# Designing a Minibinder for a Helical, Half-Greasy Surface

The target is a secreted protein, and the site considered here lies mostly on its helices. It poses a mixed chemical problem. Leu51, Val52, Leu55 and Leu56 offer grease, and Tyr89 adds an aromatic ring, but Glu35, Arg40, Gln86 and Gln90 sit close by with charge or polarity. A binder has to cover the first group without leaving the second unsatisfied.

The binder is a 68-residue minibinder. Each mutant below is compared with the incumbent, the best design so far. Structures and outcomes alike are computed: every change in binding is a prediction, not a measurement.

Target sequence: MQQTEFAFVLPQGYVDPEGNIHREGVMRLATAYDEITPMRDPRVQRNPGYLVIILLSRVITQLGSLEQVNTKMIEGLFSGDLLYLQDFYQRINQNGHSRLRVACPHCEGEFEVETVPVGE

Starting binder sequence: SNFEYSPVLLAFQDPALFEEFLRENPEFRRRLLRVLDDNPEISPEVLAAFAAFVAAFREFVEEKRRNQ

Predicted starting complex, target first:
């Protein structure tokens, strides 16, 4: 069974409205849906940085004791923490080895799309 | 995921190029969204549409780098 969730520690930490600092979290591997779904937000077309915000809010499953991670929290991260998470995302998803062959609707051929199994 | 074919990973490396791709080639995003609306679950149709989107963006990136 492949590891699908990865622990991280933010360099600075998220400061919640009550002043608590949350540094420890968990990120799961991204699926095709995680990378596709942010395309629905029209702001992604005009601001590619917002793709990062939505994506991170989807794949970060735990941040300290917070019950839910949303885009407002990701927008509120210190810039160093945001850069750390972008790098962390790239590292864990680049190590995935699941591949799926798919027919290309625009050409005669198959593509391999690397996917990561989502847990049960 | 395949780090060379993920549109998110490519966008992280060059956000301006991803923005340009979406602006110049709106049909790929539009086509992908339509398939998503018709297929609320992961399906062969969703995967094929995503692969086509990824292939188009990758080709766009390669073309831009050759013409720099």
């Amino acid at each position: 069974m492949q590891q699908t969730e990865f622990a991280f520690v933010l360099p600075q930490g998220y400061v919640d409205p009550e002043g608590n600092i949350h540094r420890e979290g968990v990120m799961r591997l991204a699926t095709a849906y995680d990378e596709i779904t942010p395309m629905r937000d029209p702001r992604v077309q005009r601001n590619p940085g917002y793709l990062v915000i939505i994506l991170l809010s989807r794949v970060i499953t735990q941040l300290g004791s917070l019950e839910q991670v949303n885009t407002k929290m990701i927008e509120g991260l210190f810039s160093g923490d945001l850069l750390y998470l972008q790098d962390f995302y790239q590292r864990i998803n680049q190590n995935g080895h699941s591949r799926l062959r798919v027919a290309c609707p625009h050409c005669e051929g198959e593509f391999e799309v690397e996917t990561v199994p989502v847990g049960e | 995921s395949n780090f060379e074919y993920s549109p998110v990973l490519l966008a992280f490396q060059d956000p301006a190029l991803f923005e340009e791709f979406l602006r110049e080639n709106p049909e790929f995003r539009r086509r992908l969204l339509r398939v998503l609306d018709d297929n609320p679950e992961i399906s062969p149709e969703v995967l094929a549409a995503f692969a086509a989107f990824v292939a188009a963006f990758r080709e766009f990136v390669e073309e831009k780098r050759r013409n720099q």

The starting design has no reliably predicted placement on the target.

## 1. Phe3 to Met, Leu33 to Phe, Asp37 to Leu, Leu47 to Val

What happens when one loop residue (Phe3), two in helix 3 (Leu33, Asp37) and one in helix 4 (Leu47) change together?

Result: the mutant ranks worse, so the starting design remains the incumbent. Neither version has a dependable pose, so there are no contacts to explain the drop. The swaps do remove a negative charge at 37, but its share of the result is unknown.

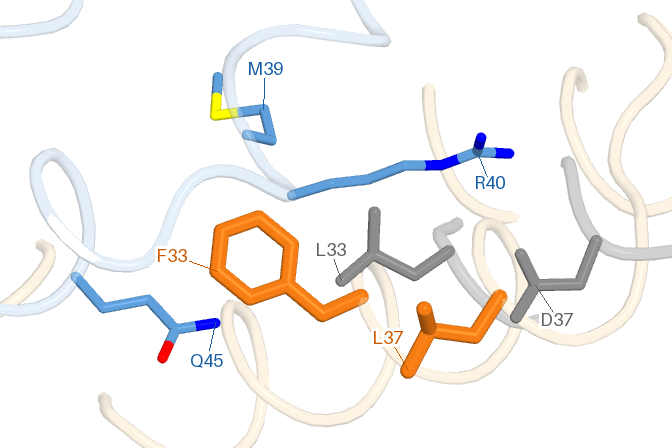
Leu33 to Phe and Asp37 to Leu, with old side chains in gray, new ones in orange, and the target's Met39, Arg40 and Gln45 in blue. Dashes in these pictures mark polar contacts in a single prediction; the text follows the consensus of the predictions, so the two can differ.

## 2. Leu9 to Phe, Phe12 to Met, Glu19 to Ala, Arg29 to Tyr

Can swaps at two positions in helix 1, one in helix 2 and one in helix 3 improve the design?

Result: the mutant is a better predicted binder, and all four swaps are carried forward. A readable interface now appears. Phe9 lies against the target's Tyr89, Gln90 and Asn93, while Met12 meets Val52, Leu55 and Tyr89. Ala19 touches Pro48. Tyr29 contacts Met39 and Gln45, and its side chain hydrogen-bonds to Met39's backbone. Greasy and aromatic side chains probably suit these surfaces, though the four effects cannot be separated.

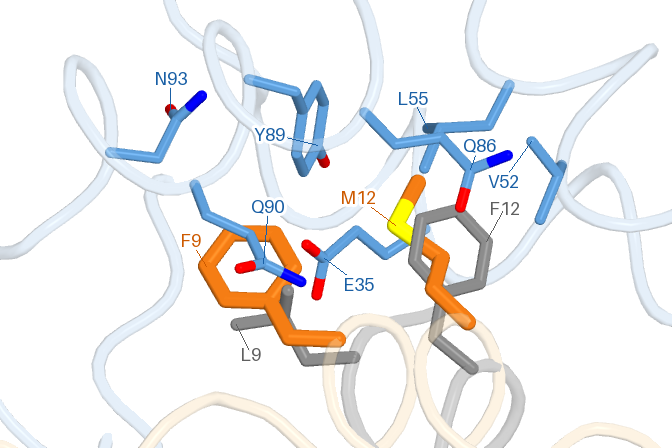
Leu9 to Phe and Phe12 to Met, near the target's Glu35, Val52, Leu55, Gln86, Tyr89, Gln90 and Asn93.

## 3. Tyr5 to Phe, Glu41 to Asp

Does it matter if loop residue Tyr5 loses its hydroxyl and loop residue Glu41 becomes shorter?

Result: the mutant ranks about level, and the incumbent stays. Tyr5 had only grazed the target's Gln90, and Phe5 makes no lasting contact. Position 41 has none before or after. The pose moves a little: the binder's Pro7 gains Met39 while its Leu36 loses Ile36. With so little at stake at either site, a flat result is unsurprising.

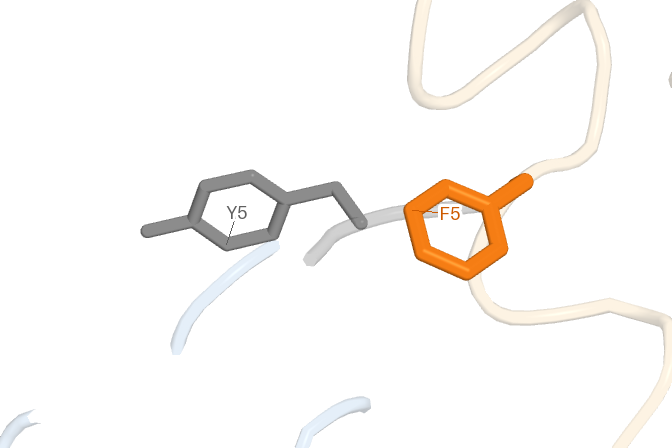
Tyr5 to Phe, with the old binder laid onto the new pose.

## 4. Ile42 to Leu, Phe50 to Tyr

Can a reshaped greasy side chain in the loop and an added hydroxyl in helix 4 make a difference?

Result: the mutant is predicted to bind more tightly, and both swaps are carried forward. Leu42 keeps Ile42's contacts with the target's Tyr33 and Ile36 and adds Ala32. Tyr50 stays against Ile36, as Phe50 did. In the shifted pose, Pro7 reaches Met39 and Val8 reaches Tyr89, while Met12 loses Leu55 and Val46 loses Ile36. Leu42's extra contact may contribute, but the swaps were not tested apart.

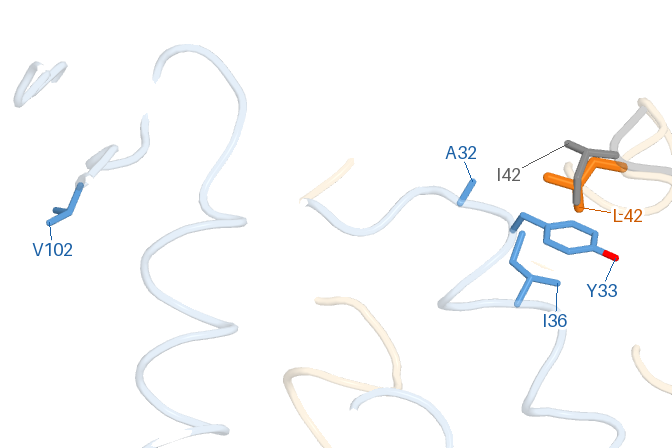
Ile42 to Leu, beside the target's Ala32, Tyr33, Ile36 and Val102.

## 5. Ala19 to Phe, Tyr50 to Asn

How does the design respond to a large ring in helix 2 and a small amide in helix 4?

Result: this pair is expected to hurt, and the incumbent stays. Phe19 still touches the target's Pro48 and Asn50 still touches Ile36, so the direct contacts look preserved. Elsewhere, Ser6 gains Glu35, but Val8 loses Tyr89 and Leu42 loses Ile36. One plausible factor is that Asn is a smaller, more polar partner for Ile36 than Tyr.

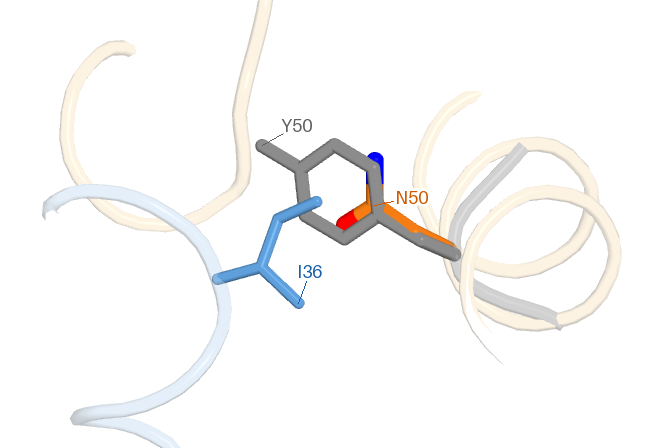
Tyr50 to Asn near the target's Ile36, with the old binder laid onto the new pose.

## 6. Glu4 to Leu, Val8 to Gln, Met12 to Leu, Leu36 to Pro

What do four swaps do when spread over the loop, helix 1 and helix 3?

Result: the mutant is a poorer predicted binder, and the incumbent stays. Leu4 gains the target's Gln94. Gln8's side chain hydrogen-bonds to the backbone of Asp34 and Glu35, but the residue loses Val8's contact with Tyr89. Leu12 gives up Gln90 and picks up Leu55. Pro36 keeps only a faint touch on Arg40, losing those on Ile36 and Met39. Polar Gln8 may suit its greasy neighbors Leu51 and Leu55 less well than Val, but four swaps share the blame.

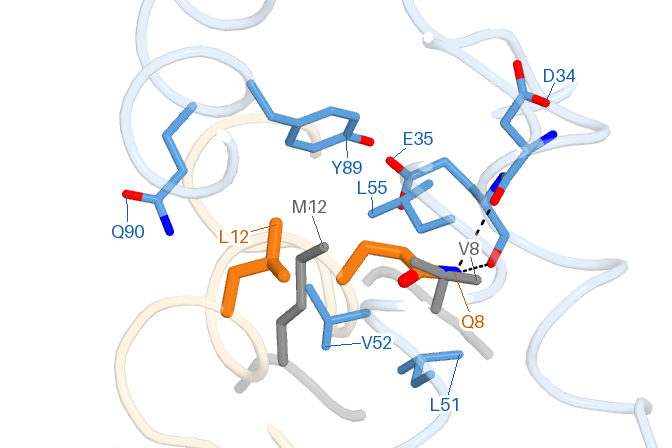
Val8 to Gln and Met12 to Leu, near the target's Asp34, Glu35, Leu51, Val52, Leu55, Tyr89 and Gln90.

## 7. Leu33 to Met, Leu42 to Ala

Can helix 3 take a more flexible side chain while the loop takes a much smaller one?

Result: the mutant ranks worse, and the incumbent stays. Met33 trades the target's Gln45 for Met39 and keeps Arg40. Ala42 holds only Tyr33, where Leu42 also covered Ala32 and Ile36. Val8 loses Tyr89 as well. Ala is probably too small to fill Leu42's place, though Met33 could also play a part.

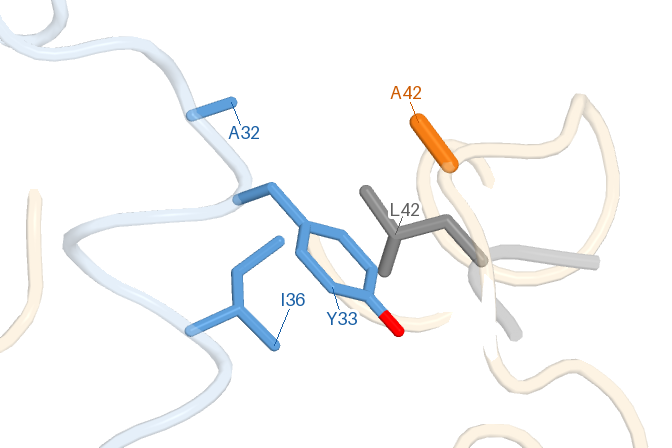
Leu42 to Ala, beside the target's Ala32, Tyr33 and Ile36.

## 8. Ser6 to Asn, Val35 to Ala

What follows from a larger polar side chain in the loop and a smaller greasy one in helix 3?

Result: the mutant is predicted to bind more tightly, and both swaps are carried forward. Asn6 keeps Ser6's hydrogen bond to the target's Glu35, and position 35 of the binder has no lasting contact either way. The pose shifts: Gln13 gains Gln90, Phe18 gains Met39 and Leu36 gains Thr37, while Pro7 loses Met39 and Val8 loses Leu51. Contacts at the swapped positions do not explain the gain.

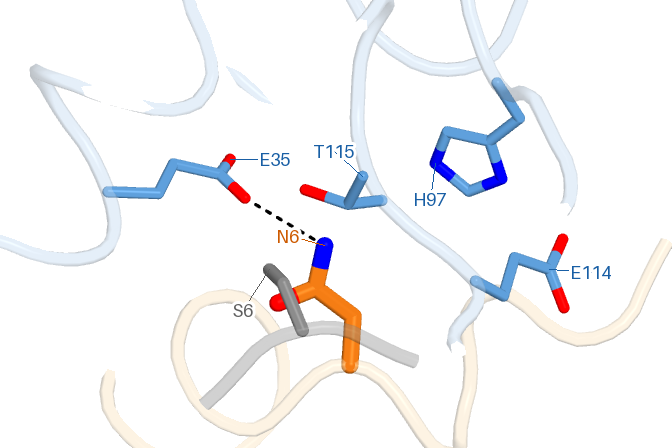
Ser6 to Asn near the target's Glu35, His97, Glu114 and Thr115, with the old binder laid onto the new pose.

## 9. Asn6 to Tyr, Leu36 to Tyr

How does the interface handle two tyrosines, one in the loop and one in helix 3?

Result: the mutant ranks far worse, and the incumbent stays. Tyr6 loses the hydrogen bond to the target's Glu35 and only brushes His97. Tyr36's side chain gains a hydrogen bond to Ile36's backbone and the residue keeps Arg40, but it loses Thr37. Ala51 also loses Val102 and Phe111. Tyr6 may simply be too bulky to keep Asn6's polar contact.

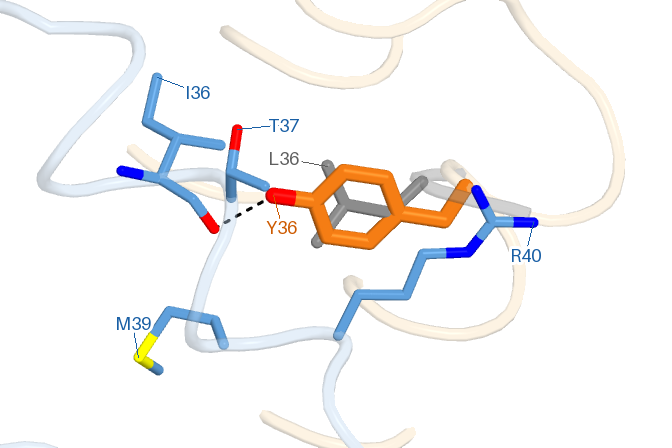
Leu36 to Tyr, near the target's Ile36, Thr37, Met39 and Arg40.

## 10. Asn2 to Gln, Val8 to Tyr

What if the loop amide grows longer and helix 1 gains an aromatic ring?

Result: the pair is expected to hurt badly, and the incumbent stays. Gln2 loses a faint touch on the target's Glu114. Tyr8 gains Leu51 and a side-chain hydrogen bond to Glu35's backbone, but loses Tyr89. Gln13 loses both its hydrogen bond and its packing with Gln90. The bulk of Tyr8 may be disruptive, since its added contacts bring no predicted benefit.

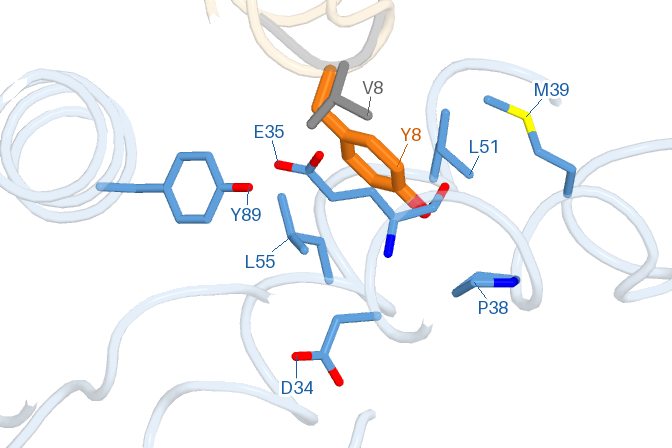
Val8 to Tyr near the target's Asp34, Glu35, Pro38, Met39, Leu51, Leu55 and Tyr89, with the old binder laid onto the new pose.

## 11. Pro26 to Ala, Asp38 to Glu

Can two swaps in helix 3 matter when one removes a proline and the other keeps its charge?

Result: the mutant is a better predicted binder, and both swaps are carried forward. Neither position has a lasting target contact before or after, so the interface does not explain the gain. An effect within the binder itself is possible, but not shown.

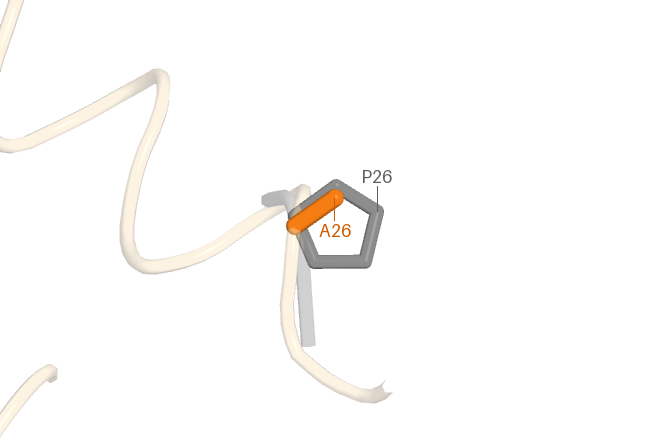
Pro26 to Ala in helix 3 of the binder.

## 12. Ala16 to Glu, Asn67 to Gln

What do a new negative charge in helix 2 and a longer amide in helix 4 do?

Result: the mutant is predicted to bind about as well as the incumbent, which stays. Neither position meets the target in either version, which is consistent with the flat result.

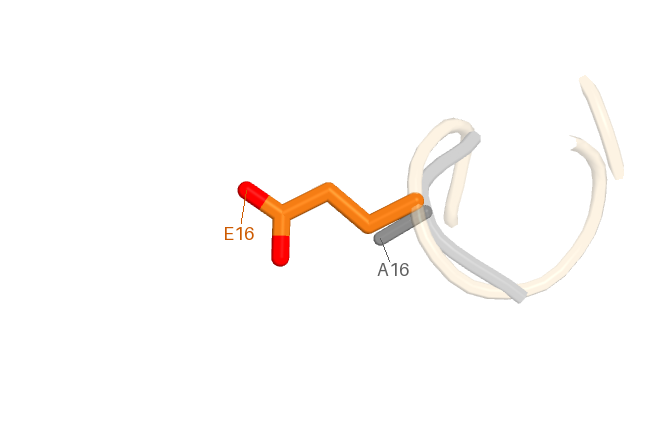
Ala16 to Glu in helix 2 of the binder.

## 13. Phe57 to Ala, Asn67 to Gln

What if helix 4 exchanges a large ring for a methyl group, alongside the same swap at 67?

Result: the mutant ranks better, and both swaps are carried forward. Neither residue touches the target directly. In the shifted pose, however, Met12 gains Leu55 and Leu56, and its backbone hydrogen-bonds to Gln86, while Leu36 loses Thr37. The gain may come through Met12, but how the distant swaps would cause that is unclear.

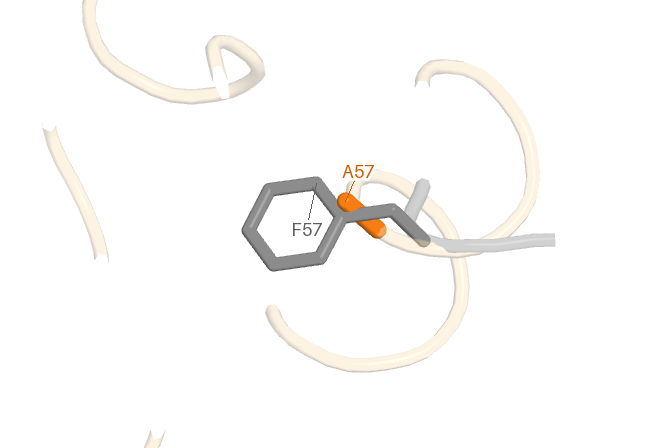
Phe57 to Ala in helix 4 of the binder.

## 14. Phe3 to Tyr, Pro7 to Gly

Does the design tolerate a hydroxyl on the loop's ring and a glycine at the start of helix 1?

Result: the mutant is predicted to bind more weakly, and the incumbent stays. Tyr3 loses Phe3's contact with the target's Gln94. Gly7 swaps a faint touch on Met39 for one on Glu35. Tyr50 gains a hydrogen bond to Glu35 and Leu36 gains Ile36, but Phe18 loses Met39. The lost contacts at Gln94 and Met39 may outweigh these gains.

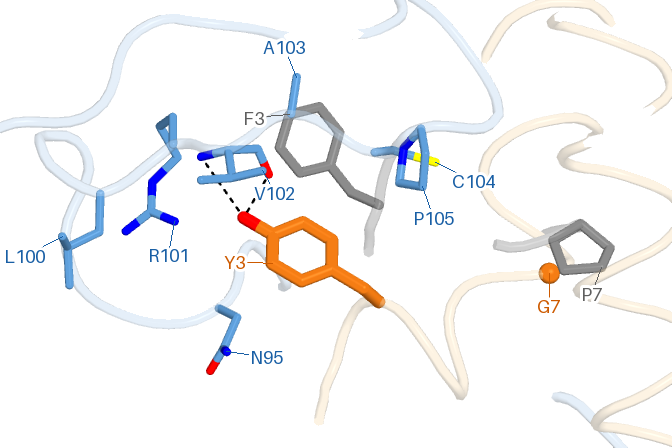
Phe3 to Tyr and Pro7 to Gly near the target's Asn95 and Leu100 to Pro105, with the old binder laid onto the new pose.

## 15. Leu22 to Trp, Arg31 to Met

Can larger grease in helix 2 and an uncharged side chain in helix 3 extend the interface?

Result: the mutant is a far poorer predicted binder, and the incumbent stays. Trp22 keeps the target's Pro48 and adds Met39 and Val44, while Met31 newly reaches Pro105 and His106. Yet Met12 loses Leu55, Leu56 and its backbone hydrogen bond to Gln86. Trp22's bulk may cost more than its contacts return, though Met31 is not ruled out.

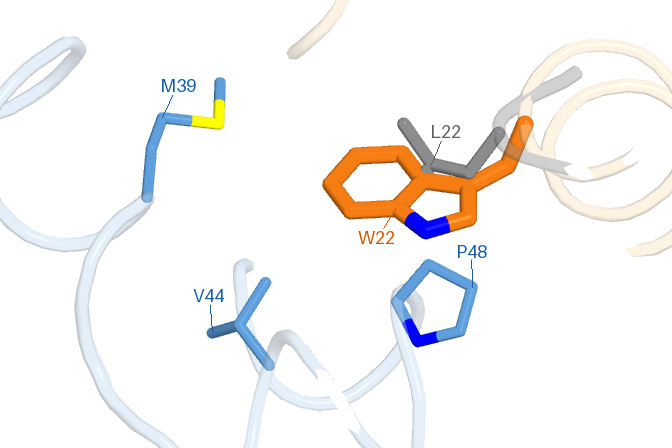
Leu22 to Trp, beside the target's Met39, Val44 and Pro48.

## 16. Val8 to Ile, Tyr29 to Arg

What do slightly more grease in helix 1 and a positive charge in helix 3 change?

Result: the mutant ranks far worse, and the incumbent stays. Ile8 keeps all of Val8's contacts and adds the target's Leu51. Arg29's side chain hydrogen-bonds to the backbone of Met39 and Asp41, but the residue no longer packs against Met39. Met12 again loses Leu55, Leu56 and Gln86. Charged Arg is probably a poorer match for Met39 than aromatic Tyr.

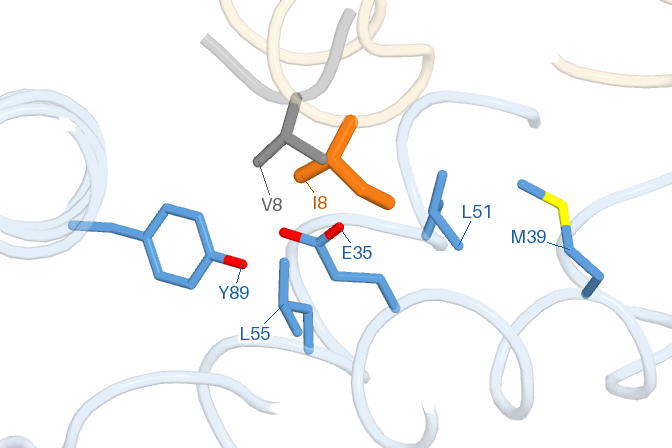
Val8 to Ile, near the target's Glu35, Met39, Leu51, Leu55 and Tyr89.

## 17. Phe28 to Val, Tyr29 to Arg

How does Arg29 fare when its helix 3 neighbor becomes smaller instead?

Result: this pair is also expected to hurt, and the incumbent stays. Position 28 has no lasting target contact before or after. Arg29 loses Tyr29's hydrogen bond and merely skims the target's Met39, Val44 and Gln45. Met12 loses the same three partners as before. The loss of an aromatic side chain beside Met39 again offers a likely partial reason.

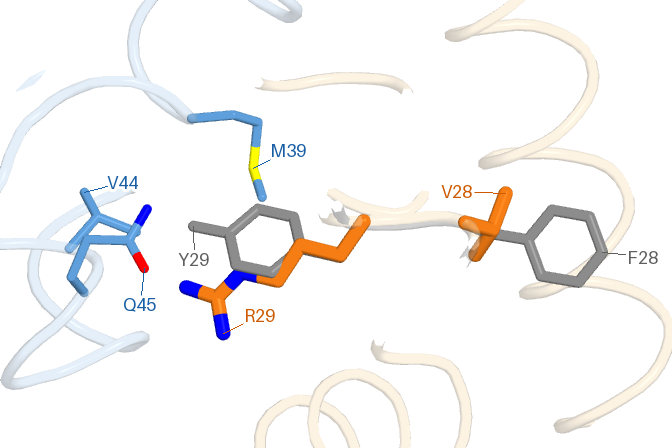
Phe28 to Val and Tyr29 to Arg near the target's Met39, Val44 and Gln45, with the old binder laid onto the new pose.

## 18. Ala26 to Pro, Tyr50 to Phe

What happens when both positions, in helices 3 and 4, return to their starting residues?

Result: the mutant ranks worse, and the incumbent stays. Position 26 still has no lasting target contact. Phe50 keeps the target's Ile36 and even adds Val113, so the contacts do not explain the loss.

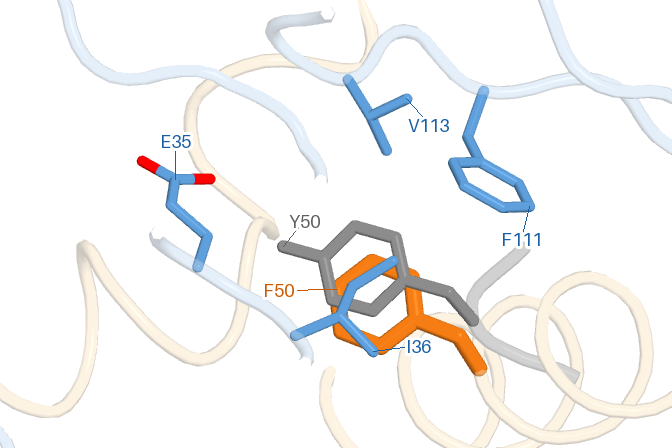
Tyr50 to Phe, near the target's Glu35, Ile36, Phe111 and Val113.

## The final design

The overall best is the mutant with Phe57 to Ala and Asn67 to Gln, built on the earlier gains. It ranks far better than the starting design, and its interface is predicted with confidence.

Final binder sequence: SNFEYNPVFLAMQDPALFAEFLRENAEFYRRLLRALDENPELSPEVLAAYAAFVAAAREFVEEKRRQQ

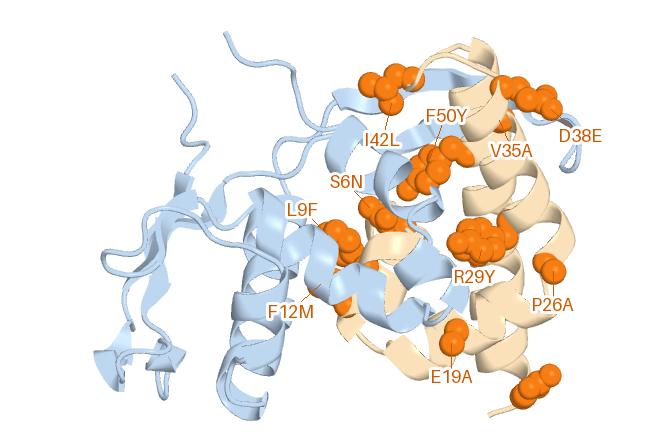
The whole final complex, with the target in pale blue, the binder in pale orange, and side chains that differ from the start as orange spheres.

## What this target wants from a binder

The predictions favor a greasy helix 1 with a few polar contacts around it. Phe9 and Met12 cover the target's Tyr89 and its neighbors, and Met12 also reaches Leu55 and Leu56. Val8 fits between Glu35, Leu55 and Tyr89. Gln, Tyr and Ile at that position all appeared in losing mutants, though always with other swaps. Nearby, Asn6 and Gln13 supply hydrogen bonds to Glu35 and Gln90.

Around Met39 and Pro48, the model favors Phe18, Ala19, Leu22 and an aromatic Tyr29. Arg29 lost in two different pairings. At the other edge, Leu42 covers Ala32 and Tyr33, Tyr50 meets Ile36, and Asp37 forms a salt bridge with Arg40.

What to avoid, with the caution that paired swaps demand, is a shrunken side chain at 42, a bulky one at 6 or 22, and a charge at 29. New contacts alone are a poor guide: several losing mutants gained some while losing others, often at Met12 or Val8. And some predicted gains came with swaps that never touch the target, so positions outside the interface deserve testing too.